The target is the antibiotic biosynthesis monooxygenase of a Chloroflexota bacterium.

Target sequence: MAEVAIVRRVFLLPGREADALAWLHHTEPLRRAAGQTRQFVVRGLIDSHEYQWIQFWRSYEAYDTWRRGPTRADLNDQRGRFMTHEPTRAYDVVE

Starting nanobody, numbered sequentially along the chain: EVQLVESGGGLVQAGGSLRLSCVASGITVSGRFLAWYRQPPGNERDWVATIIKKSRVYADSVKGRFTVSRDNAKNTLYLQMNSLEPEDTATYYCWDFEASIWGQGTLVTVSS

This is the structural model for those sequences.
Amino acid sequence: MAEVAIVRRVFLLPGREADALAWLHHTEPLRRAAGQTRQFVVRGLIDSHEYQWIQFWRSYEAYDTWRRGPTRADLNDQRGRFMTHEPTRAYDVVE
Amino acid sequence: EVQLVESGGGLVQAGGSLRLSCVASGITVSGRFLAWYRQPPGNERDWVATIIKKSRVYADSVKGRFTVSRDNAKNTLYLQMNSLEPEDTATYYCWDFEASIWGQGTLVTVSS
């Protein structure tokens, strides 16, 4: 069962940047309880409105269960108040 | 405009119970994403529990002992704490996900 990376480009809404970052931080325990092992939120050096939300999960199965669950669905509804996002990309962690 | 006020803390013997309250104003707690955190003396705030609509998620250290709930009529979030241990000693805070605000905290001390 290989660790996976789940990567999503997000754009934090103007005037809500601090709130969006707090939201990403305070929702992390819910993802950790479901199998997320760590996350990074990185900001673009050229476009400071662009962020990459990089999540590591203990397995794709854990992520897929979370992705389809009601808690994530509810969080997605709230997330739209803080940011817009591009589709998720999933990767095997090979090193 | 948004305020959260915690209460119900105090001194309790190990094995005892307390119920903490977080009274909200400027928002309604119904359907709101809210959390309890705690800060042990000299340490950082640790997550305790989160309530999201119907979902309730707990830190491993409190599962089976603590229950989060809300009373919409009183606009109040509760944390029922049973089988308290000295390691539960902390200032307890509630947090609102949307407004990104904390309450002022209520101190819980659990003696041996």
């Amino acid at each position: 069962m290989a660790e996976v990376a789940i990567v999503r480009r997000v754009f934090l809404l103007p005037g809500r940047e601090a709130d969006a970052l707090a939201w990403l931080h305070h929702t992390e325990p819910l993802r950790r309880a479901a199998g997320q092992t760590r996350q990074f939120v990185v900001r673009g050096l050229i476009d400071s409105h662009e962020y990459q939300w990089i999540q590591f999960w203990r397995s794709y199965e854990a992520y897929d269960t979370w992705r389809r669950g009601p808690t994530r669905a509810d969080l997605n509804d709230q997330r739209g108040r803080f940011m817009t996002h591009e589709p998720t990309r999933a990767y095997d962690v090979v090193e | 405009e948004v305020q959260l006020v915690e209460s119900g803390g105090g001194l309790v013997q190990a094995g005892g119970s307390l119920r903490l309250s977080c009274v909200a104003s400027g928002i309604t707690v119904s359907g709101r994403f809210l959390a309890w955190y705690r800060q042990p003396p000299g340490n950082e705030r640790d997550w305790v529990a989160t309530i999201i609509k119907k979902s309730r998620v707990y830190a491993d250290s409190v599962k089976g002992r603590f229950t989060v709930s809300r009373d919409n009529a009183k606009n109040t979030l509760y944390l029922q704490m049973n089988s308290l241990e000295p390691e539960d000693t902390a200032t307890y805070y509630c947090w609102d996900f949307e407004a990104s605000i904390w309450g002022q905290g209520t101190l819980v001390t659990v003696s041996s």

Every structure and every shift in binding here is a computational prediction that no measurement has confirmed.

Suppose the starting nanobody acquires two CDR3 mutations, W to L at position 95 and E to Y at position 98. Which way would binding move? Downward, most likely. W95 rests against target A22 and H26, whereas the smaller leucine reaches only H26. Tyrosine at 98 lies against target R81 and F82 but gives up the glutamate's salt bridge to R81. Binder Y37 also loses its hold on H26. Either mutation could be responsible, and neither is kept.

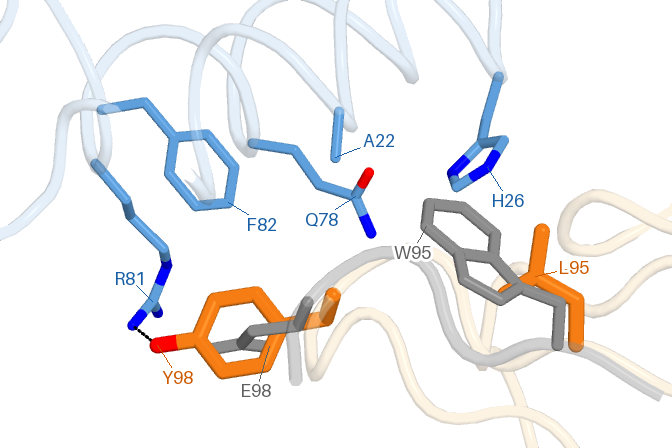
W to L at 95 and E to Y at 98 near target A22, H26, R81 and F82, with old side chains gray, new ones orange and target residues blue. The close-ups each come from a single predicted structure, whose polar contacts are dashed; the text counts only contacts that most of the models share.

Would W to L at position 95, paired with S to G at position 100, disrupt binding? Yes, severely, the prediction says. The variant has no reliable placement on the target, so only the old contacts can guide us. Leucine shrinks the surface offered to target A22 and H26, while glycine cannot replace serine's side-chain hydrogen bond to target D19. Weakening two CDR3 contacts at once may be too much.

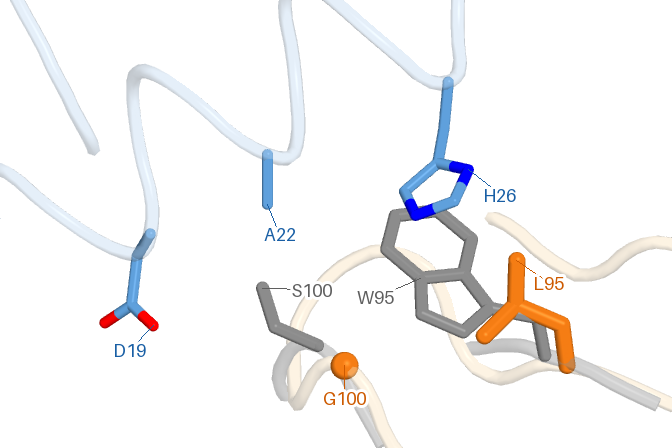
W to L at 95 and S to G at 100, with target D19, A22 and H26.

Gain, loss or no change from F to Q at position 97, in CDR3? A predicted loss. Phenylalanine spans target W23, H26 and T27, but glutamine touches only W23. Binder W95 also slips off target A22, and new contacts from binder F33 and S55 apparently do not compensate. This mutation comes alone, so we can infer that the helical patch prefers a ring to a flexible amide.

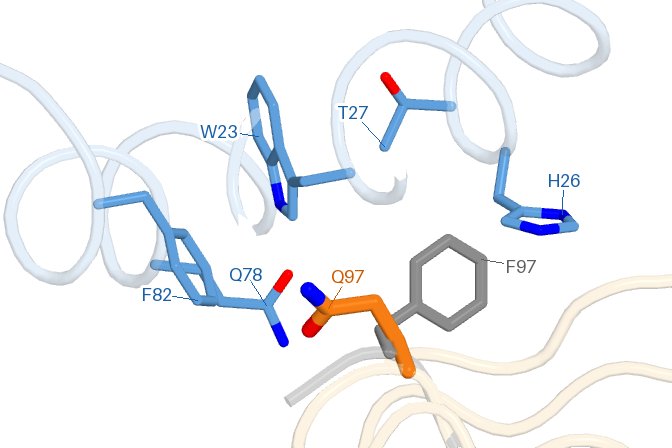
F to Q at 97, with target W23, H26 and T27.

With I to F at position 52 and K to R at position 53, both in CDR2, does the variant hold the target as well as before? No, it is predicted to hold far less well, and no trustworthy complex emerges. I52 normally fits against target D74 and L75, and K53 forms a salt bridge with D74. Arginine preserves the charge, which makes crowding by the phenyl ring a tempting but unproven explanation.

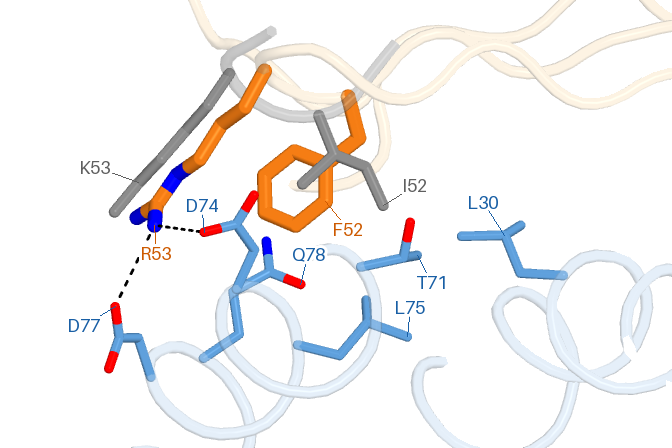
I to F at 52 and K to R at 53, with target T71, D74 and L75.

Imagine F to L at position 33, in CDR1, together with V to Y at position 57, in CDR2. Where would binding go? Down, by prediction. F33 covers target D74, L75 and Q78, while leucine retains only Q78. Tyrosine keeps valine's contact with target L30 and adds a hydrogen bond to target T71, but binder S55 loses its own bond there. One hydrogen bond seems merely to replace another while coverage of the helix shrinks.

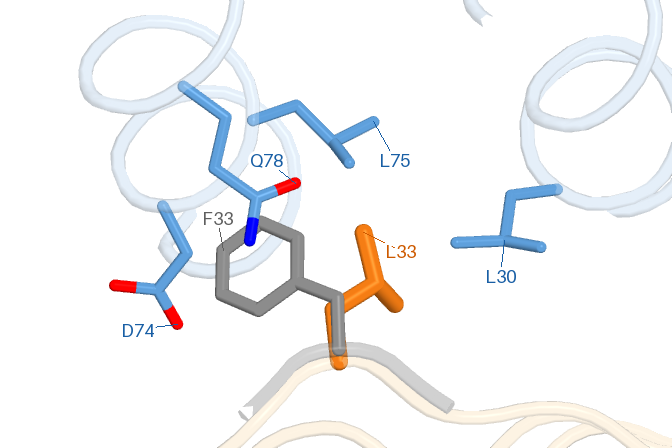
F to L at 33, with target D74, L75 and Q78.

Would F to M at position 33 and S to D at position 100 disturb binding? Yes, it is expected to weaken. Methionine leaves all of phenylalanine's partners and touches target T27 instead. Aspartate loses the hydrogen bond to target D19, plausibly because two negative charges repel. Binder Y37, W95 and F97 also shed contacts, so the starting nanobody remains the best design so far.

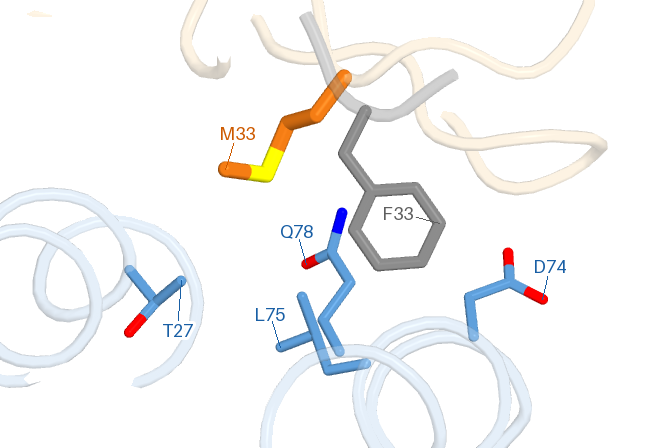
F to M at 33, with target T27, D74, L75 and Q78.

What about K to H at position 54, in CDR2, with F to Y at position 97: gain, loss or no change? A predicted gain. K54 has no lasting contact, but histidine hydrogen-bonds to target D74 through both backbone and side chain. Tyrosine keeps a ring against target H26 and T27 and adds a hydrogen bond to the H26 backbone. These bonds seem to outweigh a few lost contacts, including binder Y37's hydrogen bond to H26. The mutations share the credit, and both are carried forward.

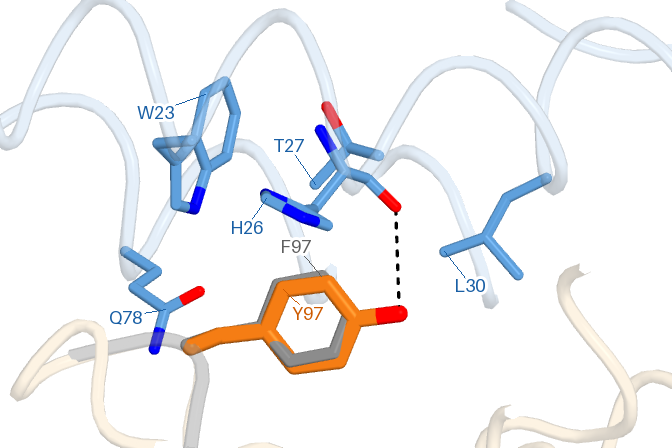
F to Y at 97, with target W23, H26 and T27.

After H to R at position 54 and R to L at position 56, does the new design grip the target as well as before? Yes, and even better in the prediction. Arginine keeps the backbone hydrogen bond to target D74, adds a salt bridge to it, and lies against target P70. Its length and positive charge appear to suit this acidic spot. Neither residue at CDR2 position 56 steadily touches the target, though an indirect effect is possible. This variant becomes the best design so far.

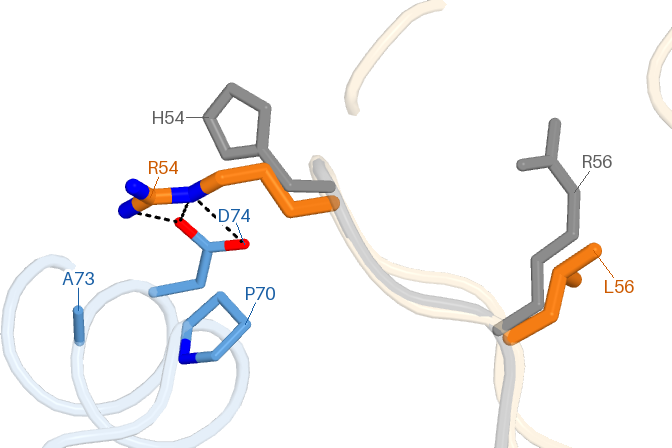
H to R at 54 and R to L at 56, with target P70, A73 and D74.

If that design takes on I to Y at position 52 and Y to R at position 97, which way would binding move? Steeply downward, most likely, with no dependable bound arrangement. I52 now sits against target T71 and D74, where a ring may not fit. Arginine at 97 removes the aromatic face presented to target W23, H26 and T27. Either change could account for the drop.

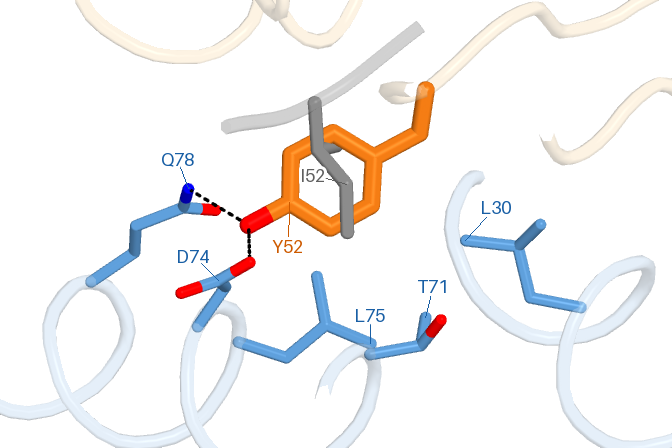
I to Y at 52, with target T71, D74 and L75.

Would binding suffer from F to L at position 33 plus S to L at position 100? Yes, it is predicted to decline. L33 again reaches only target Q78. L100 touches target D19, W23 and F82, but it cannot supply serine's hydrogen bond to D19. Binder Y97 also loses its bond to the target H26 backbone. The added hydrophobic contact apparently does not repay these losses.

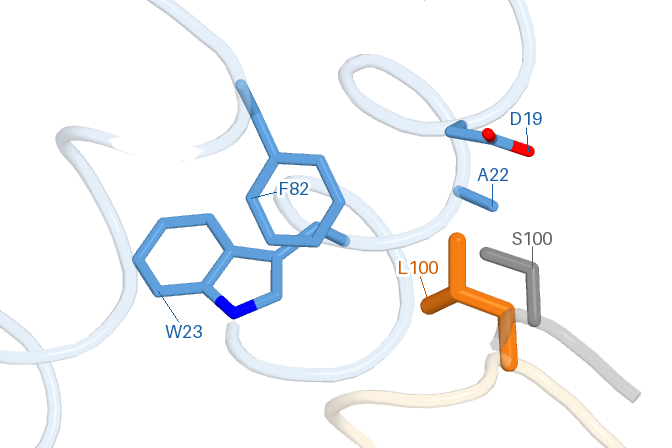
S to L at 100, with target D19, W23 and F82.

Is it gain, loss or no change for I to Y at position 52 with W to Q at position 95? A large predicted loss, and the model cannot settle on a complex. Glutamine removes the broad indole that rests on target A22 and H26, while tyrosine adds bulk beside target T71 and D74. Every variant with a ring at 52 has fared this badly, although each carries a second mutation that could be to blame.

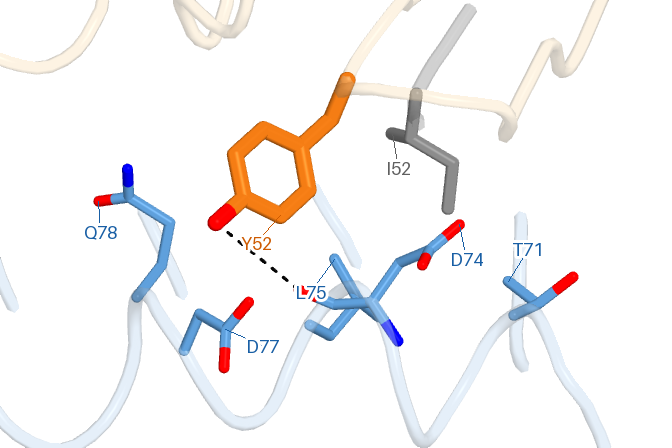
I to Y at 52, with target T71, D74 and L75.

Given S to G at position 55, in CDR2, and Y to W at position 97, does the nanobody hold on as well as before? No, its predicted hold is much poorer, and its position on the target is uncertain. Glycine removes the hydroxyl that bonds to target T71 and may loosen the loop. Tryptophan is still aromatic, but it is larger and lacks the tyrosine hydroxyl that probably bonds to the target H26 backbone.

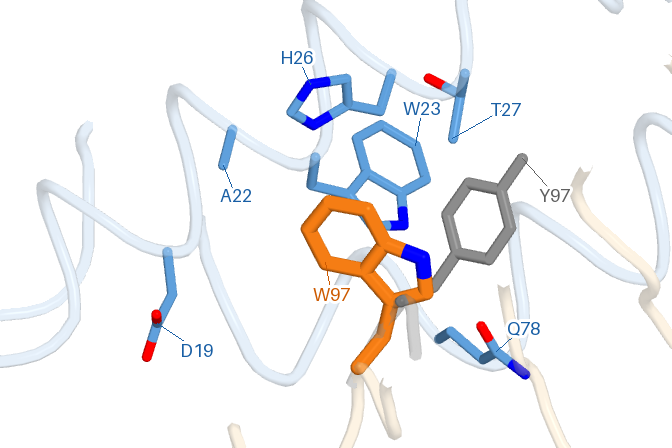
Y to W at 97, with target W23, H26 and T27.

Suppose the only mutation is I to V at position 52. In which direction would binding go? Upward, most likely. Valine, one carbon smaller, keeps the contact with target D74 and gives up the one with target T71. Next door, binder K53 gains a backbone hydrogen bond to D74. Trimming the side chain may let CDR2 settle against the helix, which would also fit the poor results with rings here. V52 joins the best design so far.

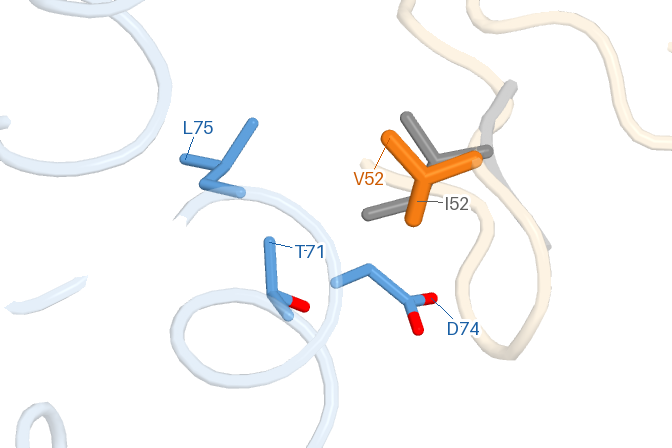
I to V at 52, with target T71, D74 and L75.

Would F to K at position 33 disrupt binding? Yes, the predicted damage is severe, leaving no credible docked structure. A salt bridge might seem possible, since F33 touches target D74. But the ring also covers target L75 and Q78, and lysine probably cannot replace that flat, nonpolar surface. With no accompanying mutation, this loss belongs to position 33.

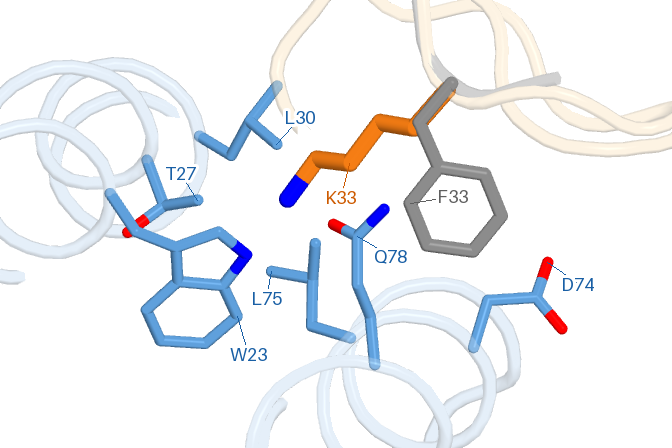
F to K at 33, overlaid on the earlier design's pose, with target D74, L75 and Q78.

Gain, loss or no change from F to L at position 33 with R to K at position 54? A heavy loss, as modelled. Leucine touches target L75 and Q78 but misses D74. Lysine only grazes D74, giving up arginine's salt bridge, backbone hydrogen bond and contact with target P70. The original K54 also makes no steady contact, which suggests that positive charge alone is insufficient here, though the two mutations cannot be separated.

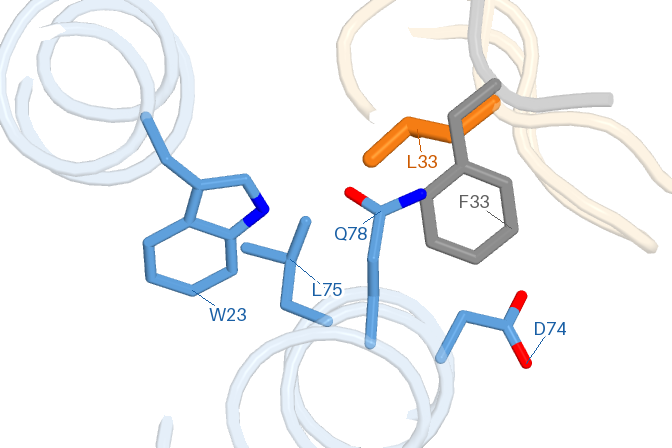
F to L at 33, with target D74, L75 and Q78.

With K to Y at position 53 and E to W at position 98, does the variant cling as well as before? No, less well, according to the prediction. Tyrosine touches target D74 and hydrogen-bonds to target D77, but loses lysine's backbone bond to D74. Tryptophan keeps a backbone bond to target R16 and spreads over R16, Q78, R81 and F82, at the cost of the R81 salt bridge. As with tyrosine at 98, wider contact may be a poor trade for a matched charge.

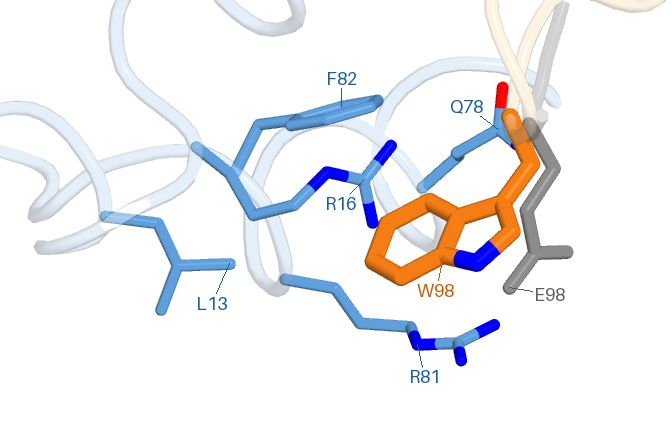
E to W at 98, with target R16, Q78, R81 and F82.

If the best design so far acquires S to D at position 55 and Y to R at position 97, where would binding head? Sharply downward, most likely, with no convincing fit to the target. Aspartate replaces the serine that bonds to target T71 and may bring negative charge too near target D74. Arginine again removes the ring from target H26 and T27. Neither mutation is kept.

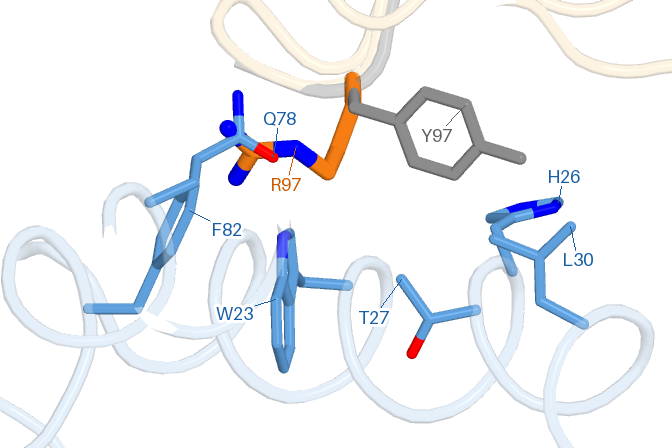
Y to R at 97, overlaid on the earlier design's pose, with target W23, H26 and T27.

The best design overall carries I to V at position 52, K to R at position 54, R to L at position 56 and F to Y at position 97. It is predicted to bind far better than the starting nanobody, and its interface is modelled with confidence.

Final sequence: EVQLVESGGGLVQAGGSLRLSCVASGITVSGRFLAWYRQPPGNERDWVATIVKRSLVYADSVKGRFTVSRDNAKNTLYLQMNSLEPEDTATYYCWDYEASIWGQGTLVTVSS

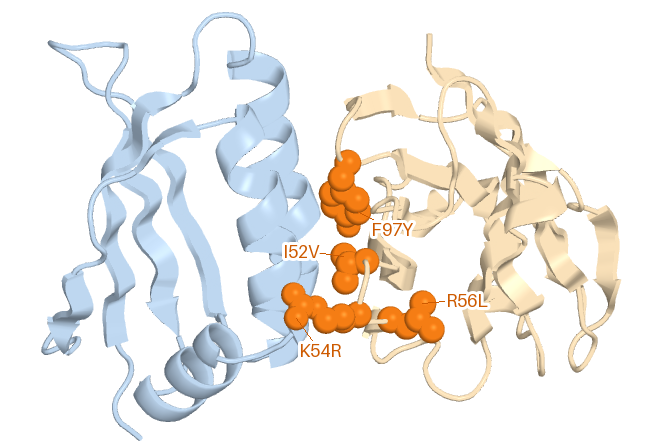
The whole final complex, with the target pale blue, the binder pale orange and the side chains that differ from the start as orange spheres.

So what does this target want from a binder? The predictions favor a grip on two helical stretches. Around target H26, they favor tryptophan at binder position 95 and tyrosine at 97, whose ring comes with a hydrogen bond to the target backbone. Framework residues Y37 and W102 also meet H26, while binder W47, T50 and V57 cover target L30.

Around target D74, they favor phenylalanine at binder position 33, a compact valine at 52, and arginine at 54 for its reach and salt bridge, with the K53 backbone adding a hydrogen bond. The favored polar pairings elsewhere are binder S55 with target T71, binder E98 with target R81, and binder S100 with target D19.

The predictions argue most directly against lysine at binder position 33 and glutamine at 97. With less certainty, because these mutations come in pairs, they discourage rings at 52, smaller residues at 95, other replacements for F33 or Y97, and trading the serines or the E98 salt bridge for something else, even a side chain that touches more of the target.